# Substitutions in a nanobody modeled against a bacteriocin immunity protein

The target is a bacteriocin immunity protein from *Lactiplantibacillus*.

Target sequence: MMKQQQKLARLTTVNQLLEQLNTSVPIEKVEIRKLISQAYATINQPDSVTKRYQQIPDAINELIGQLQVMAVAKKYHFSSEQDQLIANLTTSTNKMFAHGWYGLIAMSGIGK

Starting nanobody, numbered sequentially along the chain: EVQLVESGGGLVQAGGSLRLSCVASGIGANVDNMAWYRQPPGNERDWVATIFGDNTVYADSVKGRFTVSRDNAKNTLYLQMNSLEPEDTATYYCWDPRTDIWGQGTLVTVSS

A model of the two together, with the target as the first chain:
């Protein structure tokens, strides 16, 4: 049964991953840090636990898509630690991306 | 328990400026990841800005006019509001997404 406690735990996990990813990105990479901050803002609206939980797929999918665009355009090279954090975010979204982060970058030809 | 107290509201003419403060107090209080919301008279609360790490995300309606900053030594979050318009009239609140704690609000009235 998906209880409020489980939804709150997923919110906490996603927020922790966003904080870790934001901290890993150099402070001068303002565009990436703003994208991460936007995902955080979208999820952390003053609403019930259920409604905040329901925002996770859309917010994370938007972030991941924007990060993929930057990676494809070679505007940023993600470290292995950053790739893992991004992959963990994709697994928190109930697989809105069929292949997850590593699949997305492999299909685009970026990750080799 | 954490408490948030907003201040700095008042009556100002269109085109003017105000700076709001939000002081966080209590055990574990900090202003690391916070949001500003506003509630126009007779309307629902609208998102204004979210500060997340070293970056801030703004609603389109205030972008370029409002700036969020913080002073960690004082556990204080600031909202600098410039080029104020009558539609900025609202009660302004700070909100802590981690604890779901709100301040009591501070009223800003912008006259034409």
């Amino acid at each position: 049964m998906m209880k409020q406690q489980q939804k709150l735990a997923r919110l906490t996990t996603v927020n922790q991953l966003l904080e870790q990813l934001n901290t890993s990105v150099p402070i001068e990479k303002v565009e990436i840090r703003k994208l991460i901050s936007q995902a955080y803002a979208t999820i952390n609206q003053p609403d019930s636990v259920t409604k905040r939980y329901q925002q996770i797929p859309d917010a994370i999918n938007e972030l991941i898509g924007q990060l993929q665009v930057m990676a494809v355009a070679k505007k940023y090279h993600f470290s292995s630690e950053q790739d893992q954090l991004i992959a963990n975010l994709t697994t928190s979204t109930n697989k809105m991306f069929a292949h997850g982060w590593y699949g997305l970058i492999a299909m685009s030809g970026i990750g080799k | 328990e954490v408490q948030l107290v907003e201040s700095g509201g008042g009556l100002v003419q269109a085109g003017g400026s105000l700076r709001l403060s939000c002081v966080a107090s209590g055990i574990g209080a900090n202003v690391d990841n916070m949001a500003w919301y506003r509630q126009p008279p007779g309307n629902e609360r609208d998102w204004v800005a979210t500060i997340f790490g070293d970056n801030t995300v703004y609603a389109d309606s205030v972008k370029g006019r409002f700036t969020v900053s913080r002073d960690n030594a004082k556990n204080t979050l600031y909202l600098q509001m410039n080029s104020l318009e009558p539609e900025d009239t609202a009660t302004y609140y700070c909100w802590d997404p981690r604890t779901d704690i709100w301040g009591q609000g501070t009223l800003v009235t912008v006259s034409s």

All structures and binding changes described here are computed predictions rather than measurements.

## F52T

The first mutant replaces Phe52 in the binder's CDR2, whose ring lies against the helical target residues Leu18, Glu19, Asn22, Ile36, Ser37 and Tyr40. Modeling suggests that, upon F52T, the binder loses much of its affinity. No reliable pose emerges. Threonine is probably too short to cover the surface that the ring spans.

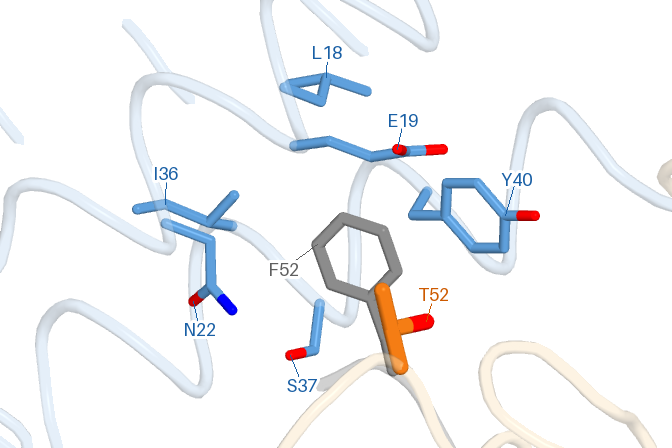
F52T overlaid on the earlier pose near target Leu18, Ile36 and Tyr40, with the old side chain gray, the new one orange and target residues blue. Only one of the repeated predictions is pictured each time, with dashes for its possible hydrogen bonds; the text follows the consensus of the predictions, so the two can differ.

## T50L + F52P + G53S + N55D

This mutant alters CDR2 more widely. Besides the binder's Phe52, it replaces Thr50, which rests on target Tyr40 and Ala41; Gly53, which grazes target Asn22; and Asn55, which meets target Lys34. The variant is predicted to perform far worse than the best design so far, and its placement is uncertain. Proline removes the aromatic ring and constrains the backbone, which could be enough, but the substitutions cannot be judged separately.

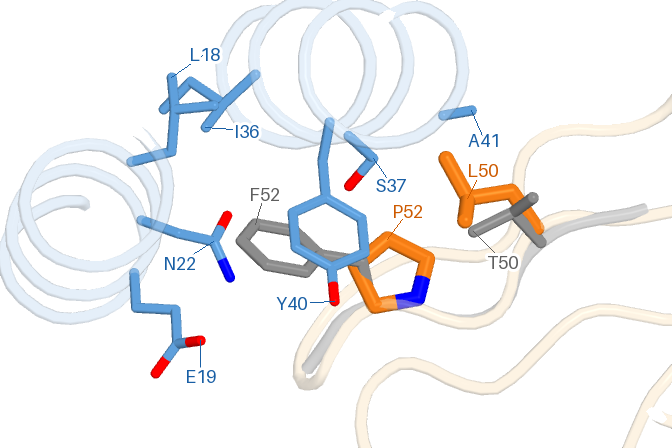
F52P and T50L overlaid on the earlier pose near target Leu18, Ile36, Tyr40 and Ala41.

## V57T

Val57, in the binder's CDR2, packs against target Ser37 and Gln38. Introducing V57T is expected to lower binding, and the model settles on no dependable arrangement. Threonine has nearly the shape of valine but exchanges a methyl for a hydroxyl. The site therefore seems to prefer a nonpolar group, even though these target neighbors are polar.

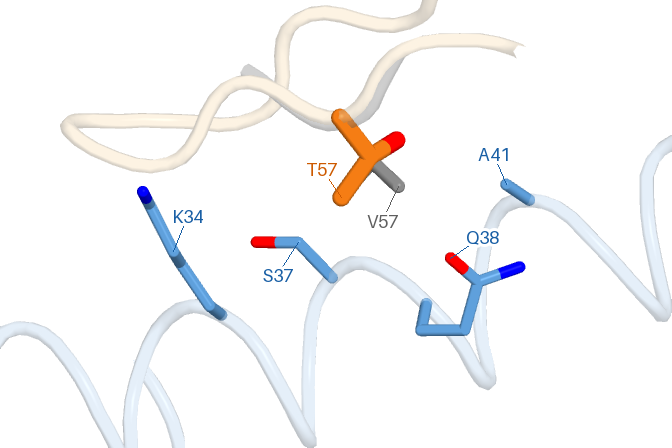
V57T overlaid on the earlier pose near target Lys34, Ser37, Gln38 and Ala41.

## N33Y + F52W + G53H + N55S

Asn33, in the binder's CDR1, forms a hydrogen bond with target Glu19 and touches target Tyr40. It changes here along with the binder's Phe52, Gly53 and Asn55, whose contacts run from target Leu18 to Tyr40. Computed scoring places the mutant below the best design so far. Its pose is unresolved. Tyrosine, tryptophan and histidine all add bulk and may crowd the interface, although no single substitution can be blamed.

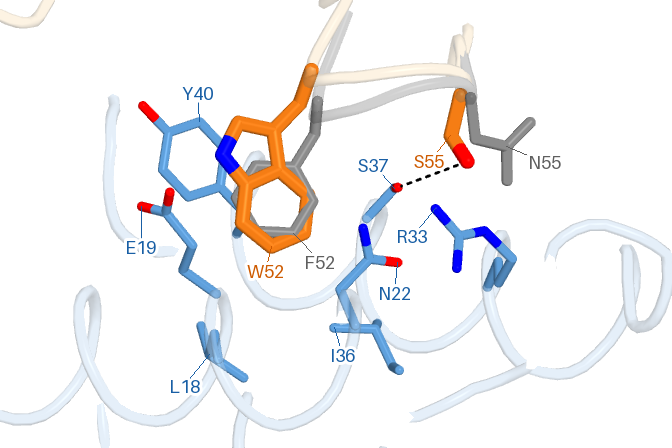
F52W and N55S with target Leu18, Asn22, Arg33, Ser37 and Tyr40.

## N55T

The CDR2 residue Asn55, which packs against target Lys34, now changes alone. With N55T, predicted binding improves. Thr55 keeps the contact with Lys34 and also reaches target Ser37. Its branched side chain probably fits more closely against the helix, offering a methyl group for packing while remaining partly polar. N55T is carried forward in the best design so far.

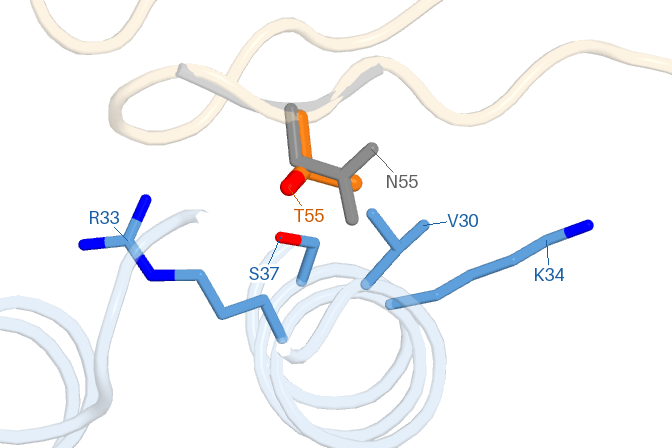
N55T with target Val30, Arg33, Lys34 and Ser37.

## P97L

Pro97, in the binder's CDR3, sits against target Tyr40 and Asn44. Modeling suggests that P97L costs the binder a large part of its affinity. The complex cannot be placed with confidence. Proline may both hold the loop in shape and present a compact ring to the tyrosine, and the longer, more flexible leucine would reproduce neither role.

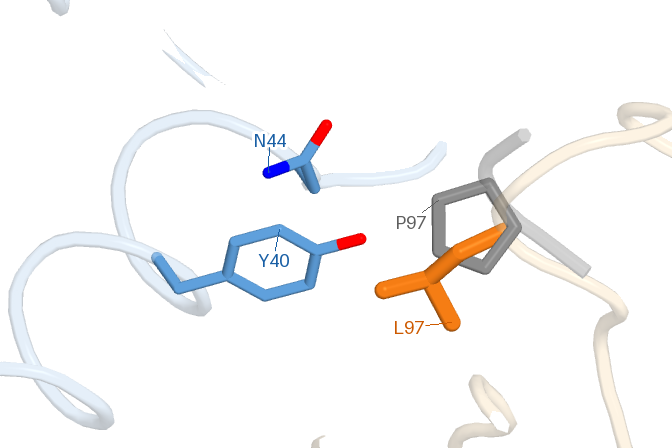
P97L with target Tyr40 and Asn44.

## G28N

Gly28 lies in the binder's CDR1 and makes no lasting contact with the target. The G28N variant is predicted to perform on par with the best design so far. Asparagine also stays clear of the interface, which likely explains the tolerance. The substitution is not kept.

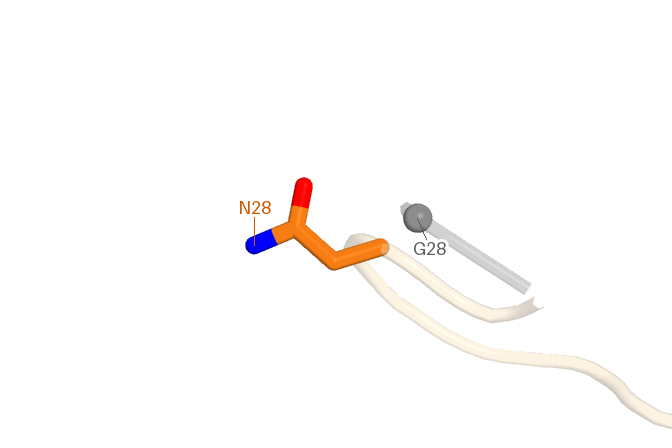
G28N, with no target residue near enough to be drawn.

## F52I + T55L + V57W + D100T

In CDR2, this mutant replaces the binder's Phe52, with its broad helical contact; Thr55, against target Lys34 and Ser37; and Val57, here against target Ser37. In CDR3 it replaces Asp100, which only brushes target Arg52. Introducing these substitutions is expected to lower binding sharply, and no trustworthy pose is found. Loss of the ring at binder position 52 and extra bulk at 55 and 57 are plausible causes that cannot be separated. Greasier side chains alone do not appear to satisfy this surface.

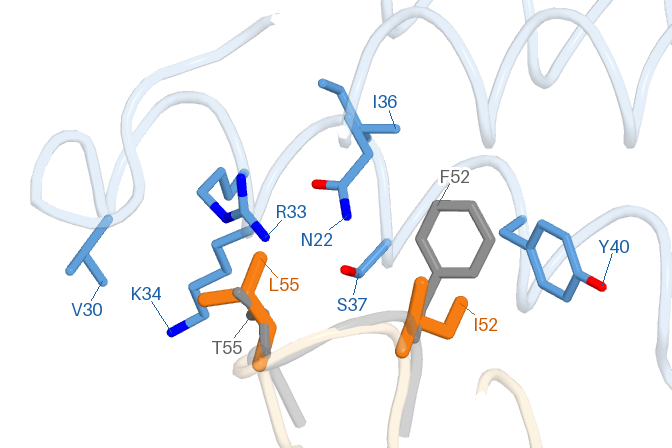
F52I and T55L with target Asn22, Lys34, Ile36, Ser37 and Tyr40.

## G28S + A29S + V31T + T55S

The binder's CDR1 residues Gly28, Ala29 and Val31 have no persistent target contacts, whereas Thr55 packs against target Lys34 and Ser37. Replacing them together gives a mutant that the model ranks below the best design so far.

The new CDR1 residues remain out of contact. Ser55 loses its packing against Lys34 and only skims target Asn22, Arg33 and Ser37, while the binder's Phe52 gains a backbone hydrogen bond to target Asn22. Removal of the threonine methyl is the likeliest cause of the decline, although an indirect effect of CDR1 is possible.

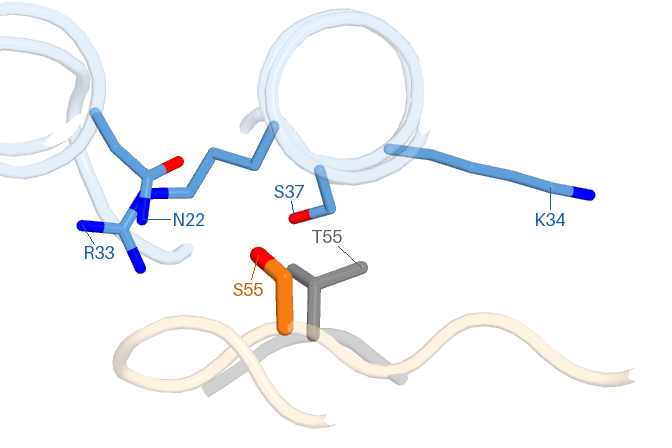
T55S with target Asn22, Arg33, Lys34 and Ser37.

## F52W

Tryptophan is now the only substitution, replacing the binder's Phe52 amid target Leu18, Glu19, Asn22, Ile36, Ser37 and Tyr40. With F52W, predicted binding suffers greatly. The model offers no convincing pose. Aromatic character is apparently insufficient by itself, and the fused rings may be too large for this site.

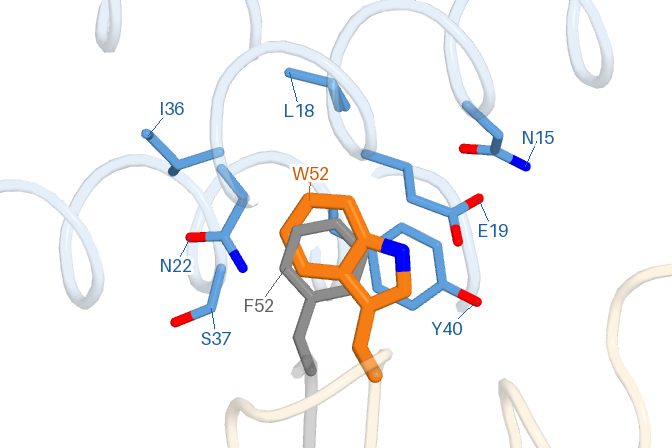
F52W with target Asn15, Leu18, Asn22, Ile36 and Tyr40.

## F52N

The same binder residue, Phe52, whose partners include both nonpolar Leu18 and polar Asn22 of the target, becomes asparagine. Modeling suggests that the binder loses affinity by a wide margin, and its position is again undetermined. An amide could form hydrogen bonds here, but it probably provides too little surface to replace a ring.

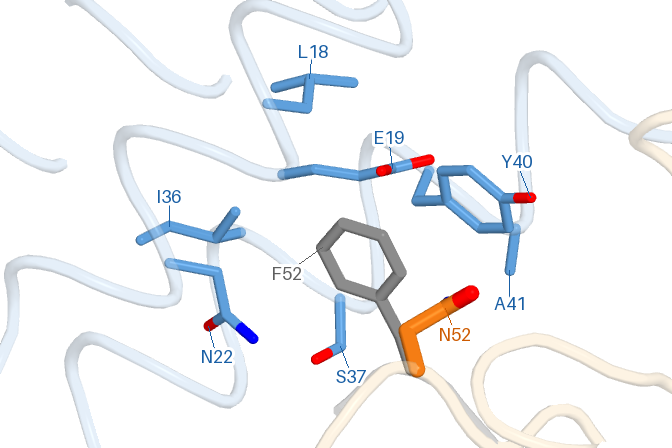
F52N overlaid on the earlier pose near target Leu18, Asn22, Ile36, Ser37 and Tyr40.

## W95L

Trp95, in the binder's CDR3, covers the target loop formed by Asn44, Gln45 and Pro46. The W95L variant is predicted to perform better than the best design so far.

Leu95 leaves that loop and makes only a glancing contact with target Arg52. The binder's framework residue Tyr37 now packs against target Gln45 and forms hydrogen bonds to the backbone of target Asn44 and Gln45. Meanwhile, the binder's Tyr37 and Trp102 lose their packing on target Pro46, and its Thr55 loses that on target Lys34. The smaller side chain may allow the target loop to settle against Tyr37, with the new hydrogen bonds outweighing the lost packing. W95L is carried forward with N55T.

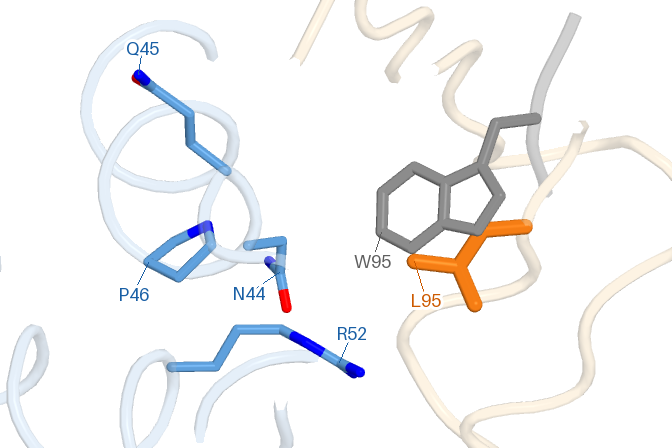
W95L with target Asn44, Gln45, Pro46 and Arg52.

## A29K + F52H + L95W + R98E

This mutant replaces the binder's Ala29, which has no regular target contact, and Phe52, which spans the helical patch from target Leu18 to Tyr40. In CDR3, it returns Leu95, marginally in touch with target Arg52, to tryptophan and replaces Arg98, which makes a backbone hydrogen bond to target Thr12. Introducing the set is expected to raise binding.

His52 still packs against target Leu18, Asn22, Ser37 and Tyr40. It gives up packing on Glu19 and Ile36 but forms a hydrogen bond with Ser37. Trp95 again covers target Asn44, Gln45 and Pro46, and the binder's Tyr37 returns to Pro46, losing its backbone hydrogen bonds and its packing on Gln45. The binder's Thr55 regains target Lys34 and adds a hydrogen bond to target Arg33. Neither Lys29 nor Glu98 contacts the target consistently.

Histidine may suit this partly polar patch because it combines a flat ring, close to that of phenylalanine in size, with hydrogen bonding. No mutant isolates it, however, so the gain belongs to the whole set and does not show that tryptophan is preferable to leucine at binder position 95. This mutant becomes the best design so far.

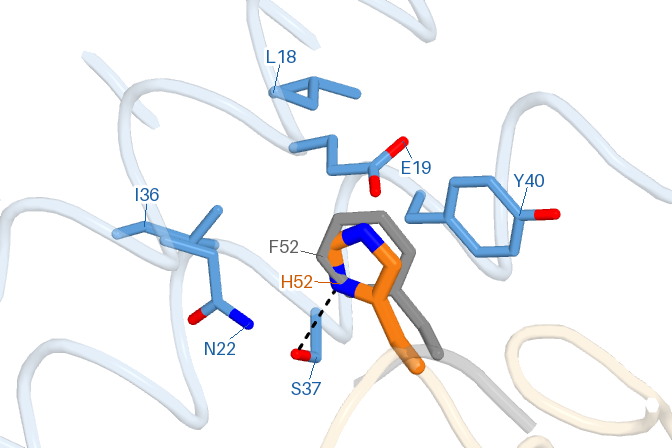
F52H with target Leu18, Glu19, Asn22, Ile36, Ser37 and Tyr40.

## V31L

Val31, in the binder's CDR1, has no stable partner on the target. Computed scoring of V31L places it roughly level with the best design so far. Leucine finds no partner either, so its extra length probably contributes little, and valine is retained.

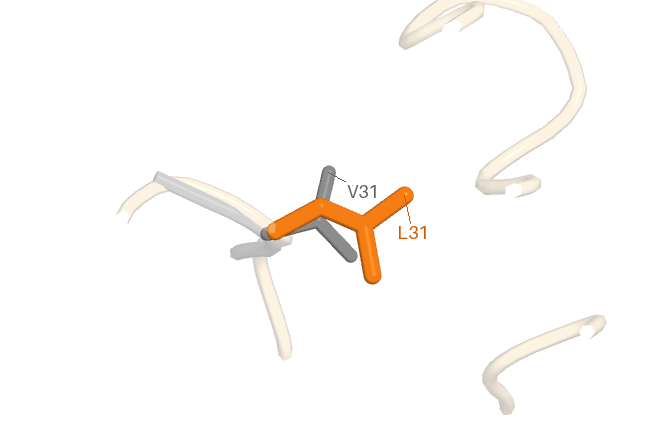
V31L, with no target residue close enough to show.

## D32N

The neighboring binder residue, Asp32, also lacks sustained target contacts. With D32N, predicted binding is essentially unaffected. Asn32 does not engage the target, and the negative charge seems to matter little here. The design keeps aspartate.

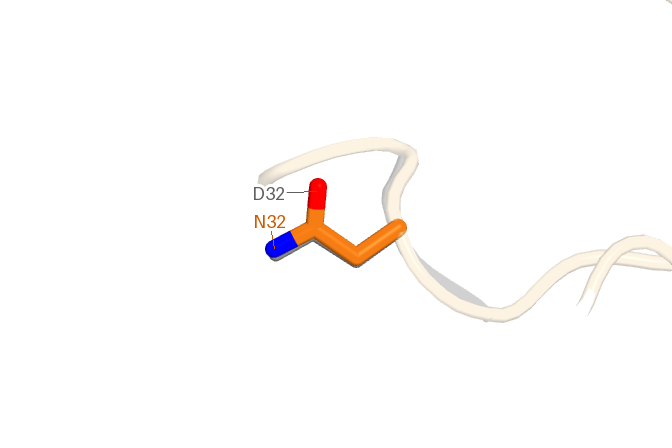
D32N, with no target residue within drawing range.

## V57E

This mutant places a charged side chain at the binder's Val57, which rests against target Ser37 and Gln38. Modeling suggests that, upon V57E, the binder loses a great deal of affinity. No credible pose results. Pressing a carboxylate against the helix would likely cost favorable interactions with water, in line with the milder loss predicted for threonine. Valine stays.

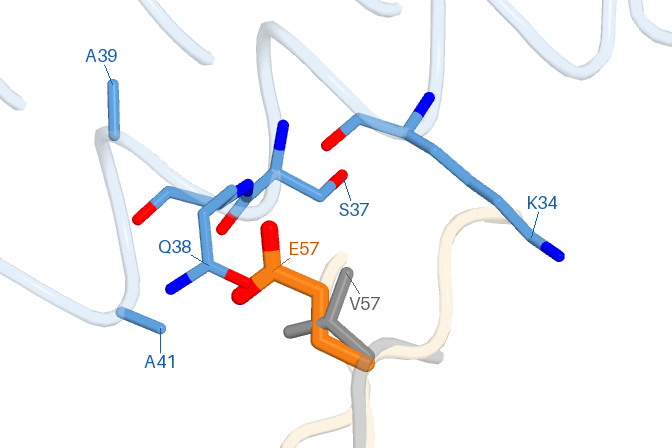
V57E overlaid on the earlier pose near target Lys34, Ser37, Gln38 and Ala41.

## The final design and what the predictions favor

The best design overall carries A29K + F52H + N55T + R98E, with the original Trp95 restored. It is predicted to bind far better than the starting nanobody, and its modeled interface is of moderate confidence.

Final sequence: EVQLVESGGGLVQAGGSLRLSCVASGIGKNVDNMAWYRQPPGNERDWVATIHGDTTVYADSVKGRFTVSRDNAKNTLYLQMNSLEPEDTATYYCWDPETDIWGQGTLVTVSS

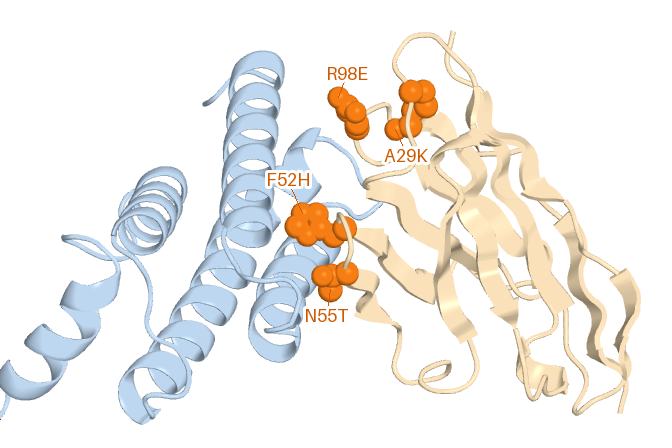
The whole final complex, with the target pale blue, the binder pale orange and side chains that differ from the start as orange spheres.

The predictions favor a CDR2 that fits closely against the target's helices. Binder position 52 appears to need a single flat ring facing target Leu18, Asn22, Ser37 and Tyr40, either phenylalanine or, in the combination tested, histidine. Threonine is favored at binder position 55, beside target Arg33, Lys34 and Ser37, and compact, nonpolar valine at 57, against target Ser37 and Gln38. The binder's Asn33, Thr50 and Asp54 also contact the target, but none was tested alone.

In CDR3, the predictions favor proline at 97, beside target Asn44. The target loop from Asn44 to Pro46 accepts either packing by the binder's Trp95, Tyr37 and Trp102 or, with leucine at 95, hydrogen bonds from Tyr37 to its backbone.

The substitutions to avoid, on these predictions, are small polar residues or tryptophan at binder position 52, polar or acidic residues at 57, and leucine at 97. The single substitutions at CDR1 positions 28, 31 and 32 are tolerated but bring no predicted gain.